Designing a minibinder against the Atg27 MRH domain

The target was the MRH domain of autophagy-related protein 27 from Meyerozyma guilliermondii.

Target sequence: LDCSAKDLDSYNFALLQGTHAVESVKDTPPSTTKTTWYFGICESVSSKKAPACPKNVDICGVTEVKVDKDYIVTQVVGFNSNLEKKYTPVESKNENGIKISYKGANWGSSLVNAEVYYICAEDKDGDDTFTVESWDDEMLFAQVKSKAACVT

Starting binder: GELKVVILDAEKNEDGEYVPTEVLKDEVPEEVYEEAKELTKELAEEMDRLGIRKEKYYERTLPSGVEAHVLLNPSKNNPNLIRAVVIVRL

A model of the two together, with the target as the first chain:
């Protein structure tokens, strides 16, 4: 994610600089499916941390299926940094921040979309929280709770 | 054996047949690829006939003798689409 984007000027996204990963595991007996979502903030998703991901992506999802003792990559969804992004302020009664929406990564005959909510939060421990709210193979909803999303 | 991945979209046509089209293909022999497409069609049609609308895992031996692991996942947004991940051991 380009943190110099004009739409981010009111926030402090530099606090989130790096590549972040969130895992989800689904039991599909007799198999196990694992999806790891990588978020590159103020950088593209790191190839060292996410070697299955294409270069120049803001967000990458890597799905793996367990076969015997091996995990086999079966899906890679990359939201290229050059994709048009929509920046929408989050203005609810108890939540402030910014939503970043991605449209139109291709996956076969379907389009894949993402919405990432960056929500202002001050944690006494100072930790940022990345969560995948849902992923249905066609739409990613993610949330980031961080001081970085507070208006400065 | 080395594991290779073939990903197919099996879409139901107007005649009720599932037609697999390529989404991603590793380097696999042409014979194995064609067998993977045929297996995908057969399994997708079986799932449709049985009314199965959830993800299913199958193990099969292809006519060429190649071991195949198949994960079929019906699309939530397109009732005529089943996505297939076919992992073959070469």
């Amino acid at each position: 994610l380009d943190c110099s984007a004009k739409d981010l000027d009111s926030y402090n996204f530099a606090l989130l600089q790096g590549t972040h990963a969130v895992e989800s595991v689904k039991d599909t007996p007799p198999s196990t499916t694992k999806t790891t979502w990588y978020f590159g903030i103020c950088e593209s998703v790191s190839s060292k941390k996410a070697p299955a991901c294409p270069k120049n992506v803001d967000i990458c999802g890597v799905t793996e299926v367990k076969v015997d003792k091996d995990y086999i990559v079966t899906q890679v969804v990359g939201f290229n940094s050059n994709l048009e992004k929509k920046y929408t302020p989050v203005e609810s009664k108890n939540e402030n921040g910014i939503k970043i929406s991605y449209k139109g990564a291709n996956w076969g005959s379907s389009l894949v979309n993402a919405e990432v909510y960056y929500i202002c939060a001050e944690d006494k421990d100072g930790d940022d929280t990345f969560t995948v709210e849902s992923w249905d193979d066609e739409m990613l909803f993610a949330q980031v709770k961080s001081k970085a999303a507070c208006v400065t | 054996g080395e594991l290779k991945v073939v990903i197919l979209d099996a879409e139901k046509n107007e005649d009720g047949e599932y037609v697999p089209t390529e989404v991603l293909k590793d380097e696999v022999p042409e014979e194995v690829y064609e067998e993977a497409k045929e297996l995908t069609k057969e399994l997708a049609e079986e799932m449709d006939r049985l009314g199965i609308r959830k993800e299913k895992y199958y193990e099969r031996t292809l006519p060429s003798g190649v071991e195949a692991h198949v994960l079929l996942n019906p699309s939530k947004n397109n009732p005529n689409l089943i996505r297939a991940v076919v992992i073959v051991r070469l």

Every structure and binding outcome here came from prediction, and none was measured.

Step 1. Asn13→Asp + His69→Asp changed two binder strands. Asn13 had no steady contact, while His69 rested against the target's Val67. The pair was expected to weaken the complex, so the starting design remained the baseline. The variant could not be placed confidently on the target. A charge beside a hydrophobic valine may have been costly, though neither mutation was tested alone.

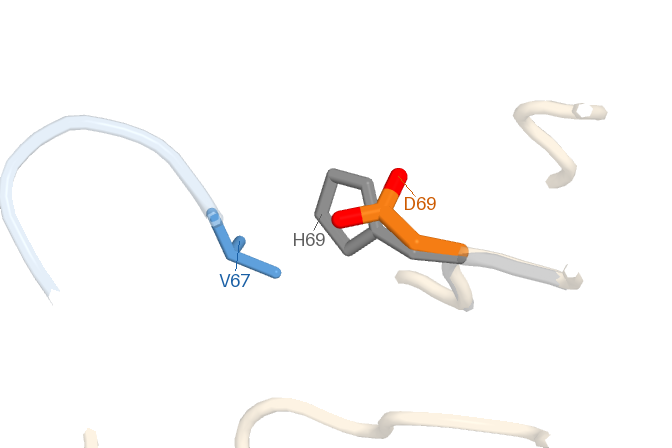
His69→Asp laid onto the starting pose near target Val67, with the old side chain gray, the new one orange and the target blue. Dashes in these pictures mark polar contacts in a single prediction; the text goes by what most predictions agree on, which may be fewer bonds.

Step 2. His69→Leu altered the same contact with target Val67, this time alone. The prediction was looser binding. Again no reliable pose emerged, which left the cause unclear but suggested that hydrophobicity alone was not enough here.

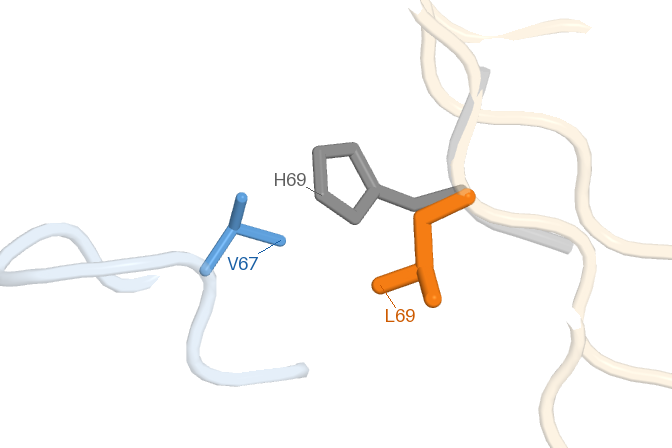
His69→Leu laid onto the starting pose beside target Val67.

Step 3. Ile7→Thr + His69→Met replaced an isoleucine lying against target Thr74 and Trp107, plus the histidine on Val67. This variant was predicted to be a far stronger binder, and it became the baseline. Thr7 hydrogen-bonded to the backbone of target Thr74, Met69 kept the Val67 contact, and binder Val5 now reached Thr74 too. A hydroxyl satisfying a backbone group and a flexible methionine fitting around the valine could both have helped.

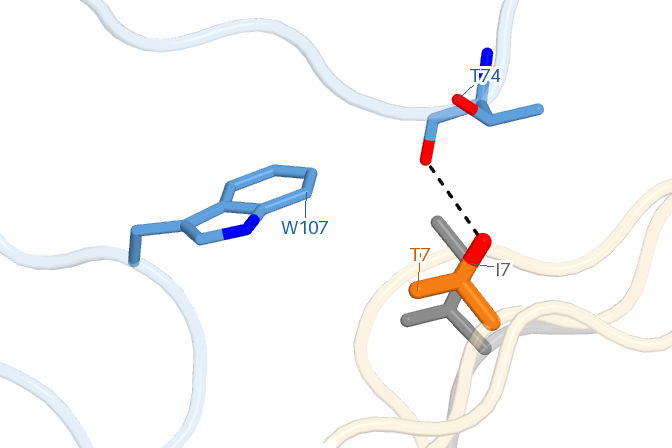
Ile7→Thr with target Thr74 and Trp107.

Step 4. Val5→Met + Val85→Leu enlarged two valines that touched target Thr74, with Val5 also meeting Ile72. The computed result was a loss in affinity. Both new residues kept those partners, but binder Ile87 lost its contact with target Val65, perhaps because the extra bulk held the surfaces apart.

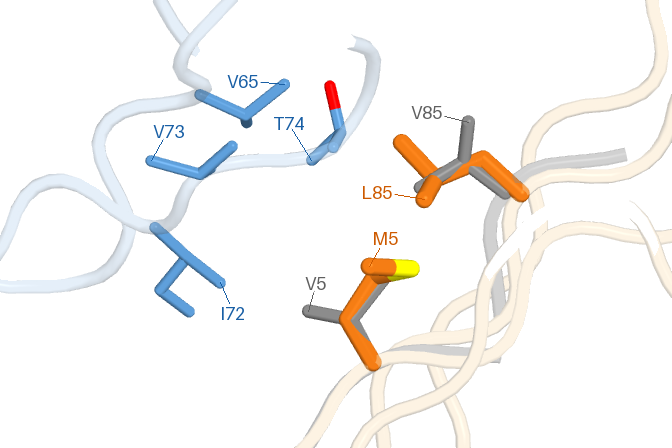
Val5→Met + Val85→Leu among target Val65, Ile72, Val73 and Thr74.

Step 5. Tyr57→Ala + Lys76→Arg changed the residues lying on target Pro30 and Asp136, respectively. The complex was expected to be about as stable as before, and neither mutation was kept. Ala57 only grazed the target, whereas Arg76 formed a salt bridge with Asp136 and a backbone hydrogen bond to Glu138. Binder Glu59 picked up target Pro30, and Met69 shifted from target Val67 to Ser31. These contacts may have offset the missing ring.

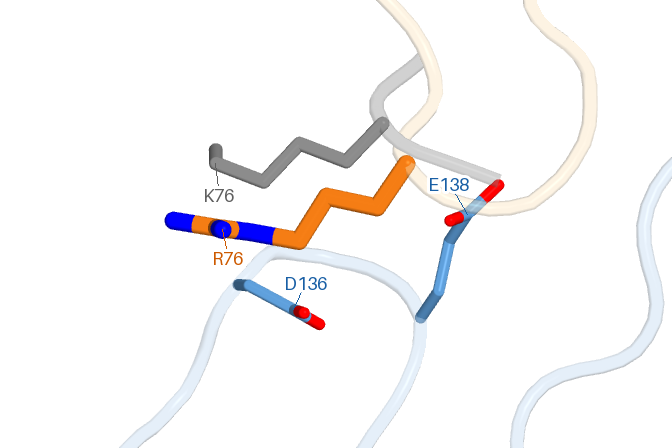
Lys76→Arg with target Asp136 and Glu138.

Step 6. Thr7→Tyr + Asn77→Tyr replaced residues that hydrogen-bonded to the target's Thr74 backbone and Glu138, respectively. Modelled binding became looser. Tyr7 reached target Gln75 and Trp107, hydrogen-bonding to the latter, while Tyr77 bonded to Asp136 and touched Glu138 and Met139. However, the Thr74 bond vanished and binder Val5 left target Ile72, losses that may have outweighed the additions.

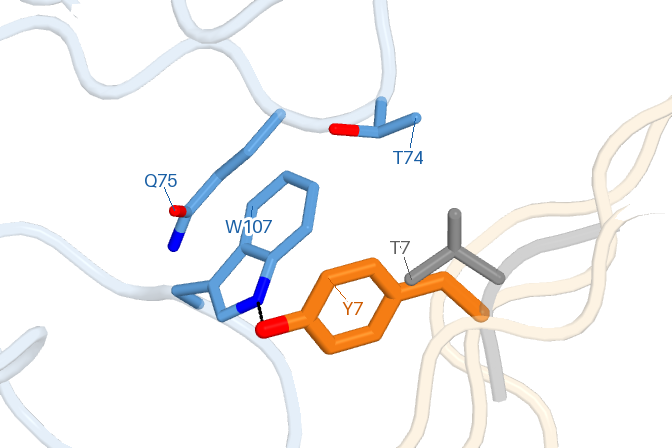
Thr7→Tyr with target Thr74, Gln75 and Trp107.

Step 7. Tyr57→Trp enlarged the ring on target Pro30. The variant was predicted to be about as good a binder as the baseline, which stayed. Trp57 hydrogen-bonded to the backbone of target Thr28 and Pro29 and lay against Pro29, Pro30, Ser31 and Val65. The contacts did not explain why this brought no benefit.

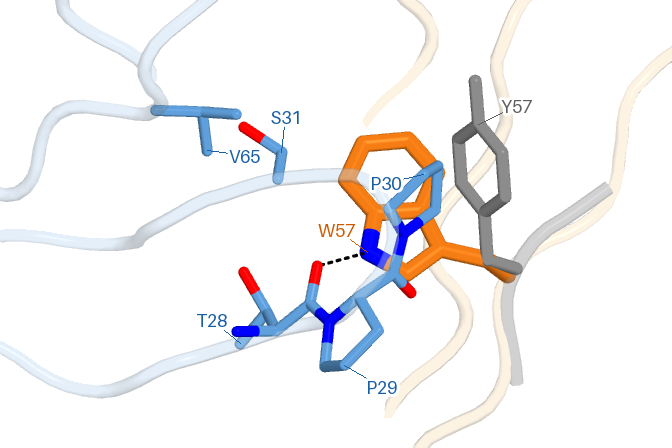
Tyr57→Trp with target Thr28 through Ser31 and Val65.

Step 8. Asn77→Arg replaced the loop residue hydrogen-bonded to target Glu138. Predicted affinity hardly changed, and the mutation was dropped. Arg77 made a salt bridge with target Asp136 and touched Glu138 and Met139, apparently trading one polar interaction for another of similar worth.

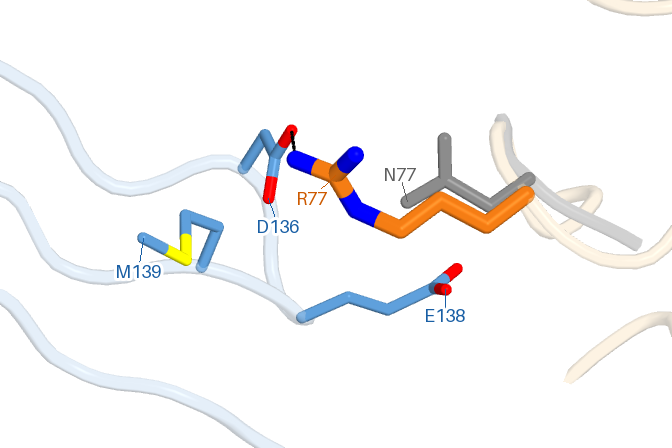
Asn77→Arg with target Asp136, Glu138 and Met139.

Step 9. Val85→Asn put an amide where valine had met target Thr74. It was expected to weaken the complex. Asn85 still touched Thr74, and binder Asn77 and Ile87 even gained contacts. One plausible cost was shielding a polar group from water without giving it a hydrogen bond to the target.

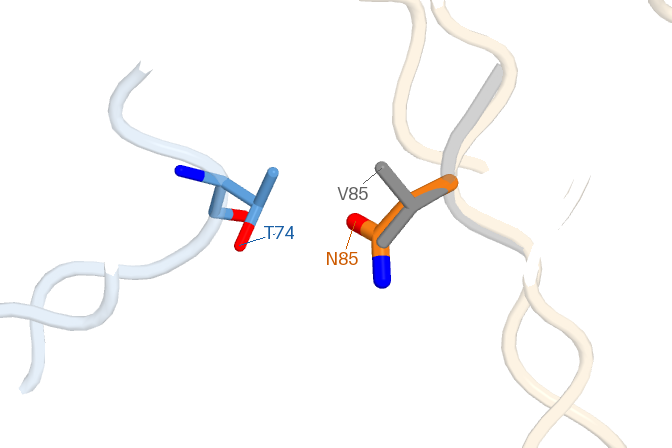
Val85→Asn beside target Thr74.

Step 10. Glu55→Asn + Tyr57→Leu altered the residues against target Thr28 and Pro30. With both in place, predicted binding loosened. Asn55 only brushed target Lys26, Leu57 stayed on Pro30, and binder Asn73 lost its hydrogen bond to target Asp137. That loss may have contributed, but could not be assigned to either mutation.

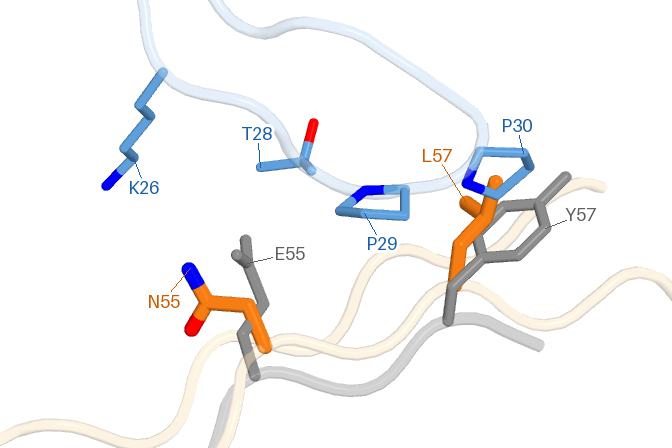
Glu55→Asn + Tyr57→Leu with target Lys26, Thr28, Pro29 and Pro30.

Step 11. Glu55→Gly + Arg83→Met removed the glutamate on target Thr28 and an arginine that lay against target Trp107 and bonded to its backbone. Versus the baseline, this was expected to be the weaker binder. Gly55 had no steady partner and Met83 scarcely reached target Glu138. Binder Lys76 gained polar contacts, but Asn73 again lost its bond. Losing the grip on Trp107 was a likely cause, though glycine may also have loosened the loop.

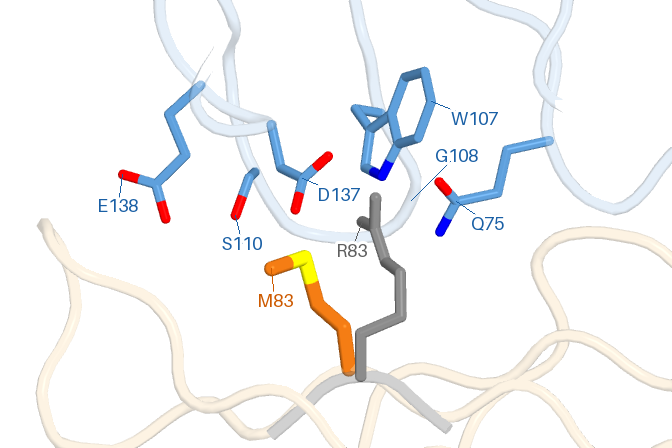
Arg83→Met with target residues including Gln75, Trp107 and Glu138.

Step 12. Tyr57→Asn + Ile87→Trp changed the residues touching target Pro30 and Val65, respectively. The computed outcome was a large loss in affinity, with no dependable pose. Since position 57 had tolerated alanine and tryptophan, crowding by Trp87 seemed the likelier explanation.

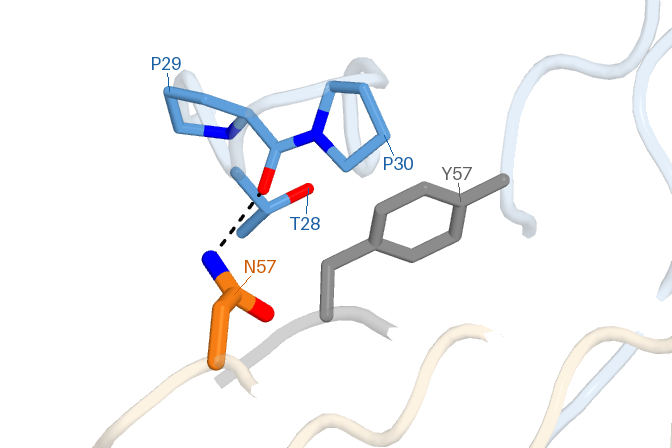
Tyr57→Asn with target Thr28, Pro29 and Pro30.

Step 13. Glu55→Ile made the residue beside target Thr28 hydrophobic. It was expected to leave binding essentially unchanged, and the baseline stood. Ile55 made no lasting contact, suggesting that the glutamate had contributed little.

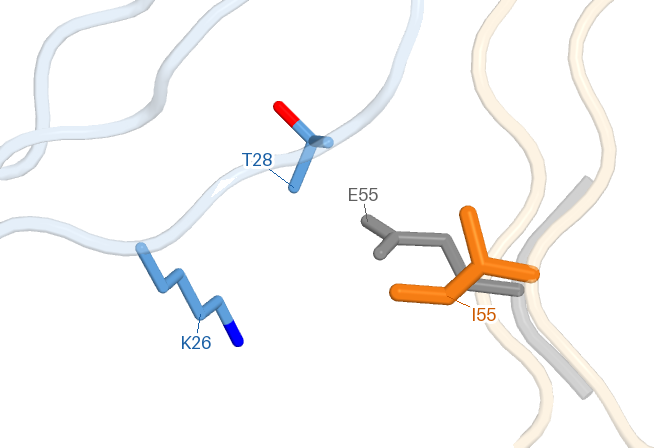
Glu55→Ile with target Lys26 and Thr28.

Step 14. Leu71→Trp enlarged a strand residue that had no steady target contact. The prediction was much tighter binding, making this the new baseline. Trp71 settled against target Pro30, Ser31 and Val65 and hydrogen-bonded to the Thr28 backbone. Its indole, a broad ring with a hydrogen-bond donor, probably spanned a gap that leucine could not.

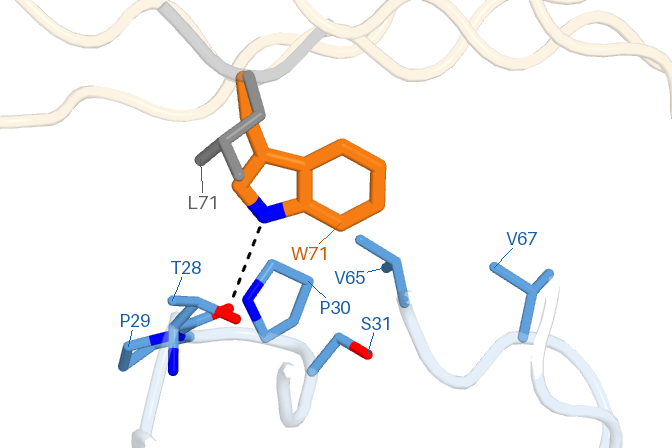
Leu71→Trp with target Thr28 through Ser31, Val65 and Val67.

Step 15. Leu3→Glu + Glu27→Asp + Glu55→Phe changed a leucine on target Val67 and Ile72, a loop residue with no steady partner, and the glutamate on target Thr28. The variant was predicted to be a weaker binder than the baseline. Glu3 and Phe55 kept the old contacts and Asp27 made none, but binder Trp71 lost target Pro30. Glu3 also sat near the target's Asp68, so charge repulsion was a plausible contributor.

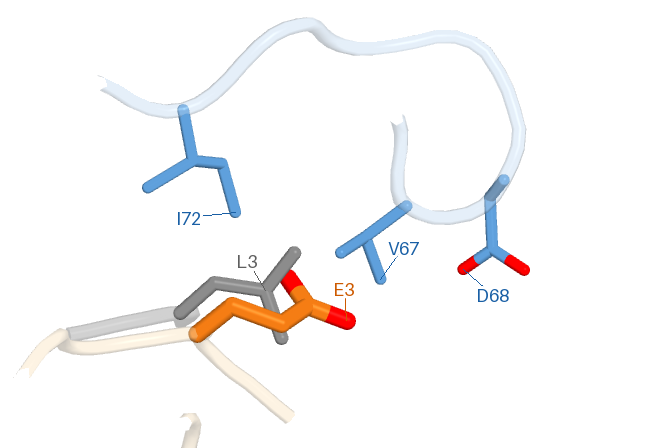
Leu3→Glu with target Val67, Asp68 and Ile72.

Step 16. Met69→Ile + Trp71→Ile + Asn77→Tyr altered the contacts with target Val67, the patch around Pro30, and Glu138, respectively. Computed affinity fell sharply. Ile69 still met Val67 and Tyr77 bonded to target Asp136, but Ile71 reached only Val65, and binder Leu24 left target Gln75. Contacts gained elsewhere did not compensate. Given step 14, removing the indole probably explained much of the drop.

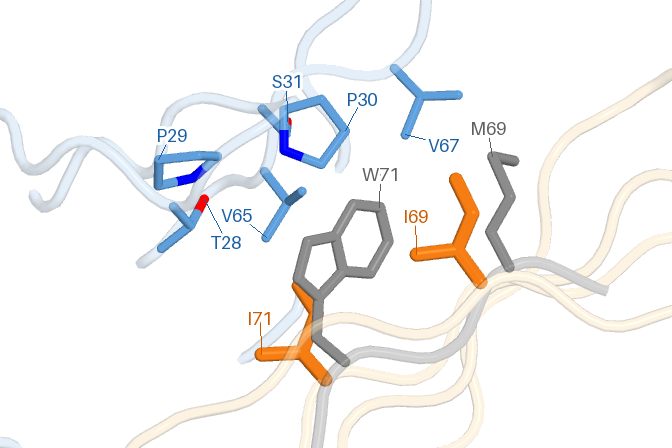
Met69→Ile + Trp71→Ile with target Thr28 through Ser31, Val65 and Val67.

Step 17. Val5→Ala + Glu11→Val + Asp26→Gln changed a valine on target Ile72 and Thr74, a glutamate grazing target Ser109, and an aspartate with no steady contact. The trio was expected to strengthen the complex and became the baseline. Ala5 kept Thr74, while Val11 and Gln26 only skimmed the target. Binder Leu24 gained target Thr74, Trp71 bonded to the Pro29 backbone, and Lys76 formed a salt bridge with Asp136, although binder Asp9 and Glu55 gave up contacts. The smaller alanine may have let the surfaces settle closer, but its effect was not isolated.

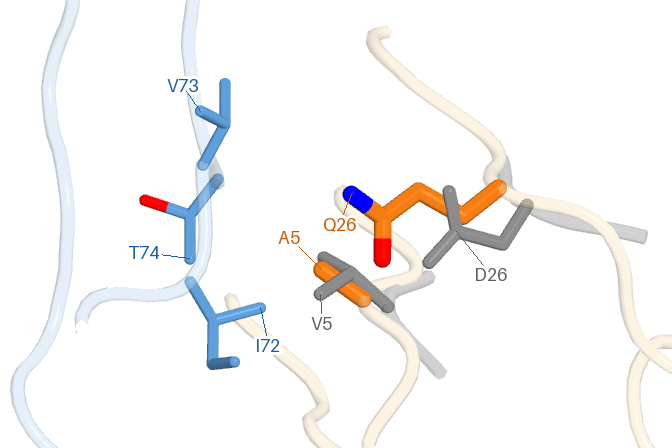
Val5→Ala + Asp26→Gln with target Ile72, Val73 and Thr74.

Step 18. Asn73→His + Lys76→Arg + Ile87→Lys replaced an asparagine brushing target Asp137, the lysine paired with Asp136, and an isoleucine nestled among target Val65, Val67 and Thr74. Predicted binding was far looser, and no trustworthy pose emerged. Arg76 had been tolerated in step 5, so a charge forced into the largely hydrophobic patch at position 87 was the leading suspect.

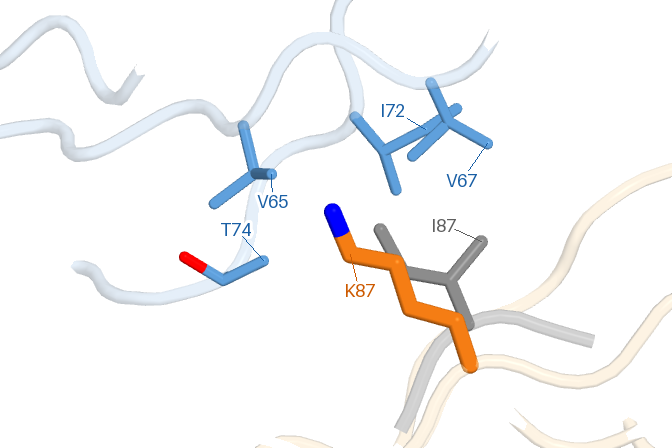
Ile87→Lys with target Val65, Val67, Ile72 and Thr74.

The best design was the step 17 variant, carrying Val5→Ala + Ile7→Thr + Glu11→Val + Asp26→Gln + His69→Met + Leu71→Trp. It was predicted to bind far better than the start, with a confidently modelled interface.

Final binder: GELKAVTLDAVKNEDGEYVPTEVLKQEVPEEVYEEAKELTKELAEEMDRLGIRKEKYYERTLPSGVEAMVWLNPSKNNPNLIRAVVIVRL

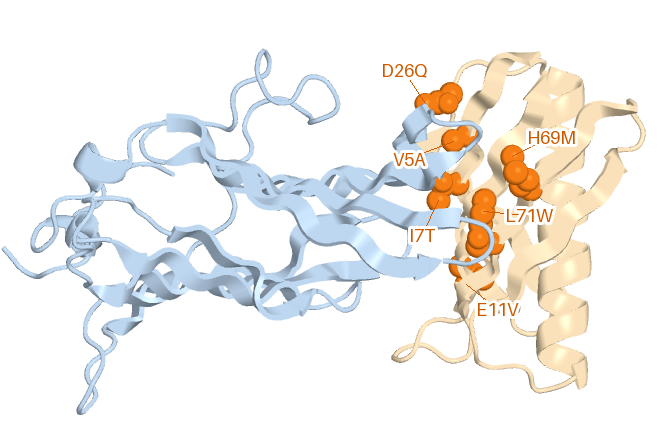
The final complex, with the target pale blue, the binder pale orange and side chains that differ from the start as orange spheres.

The predictions favored a binder that covered the target's Val65, Val67, Ile72 and Thr74 with well-fitted nonpolar side chains: Leu3, Ala5, Met69, Val85 and Ile87. They also favored hydrogen bonds to the target's backbone. The clearest case was binder Trp71, which combined those bonds with broad packing around target Pro30. Thr7 fitted the same pattern, though it shared its gain with Met69.

Around that core, the preferred design set Arg83 against target Trp107 and Gln75, and Asp9 against Ser109. It met the target's acidic Asp68, Asp136 and Glu138 with basic or polar partners: Arg89, Lys76 and Asn77. Binder positions 55, 57 and 77 each accepted a single substitution without predicted benefit.

The predictions argued against leucine at binder position 69 and asparagine at 85. With less certainty, because the mutations came in groups, they also disfavored charges at 3, 69 and 87, extra bulk at 5, 7, 85 and 87, and giving up Arg83.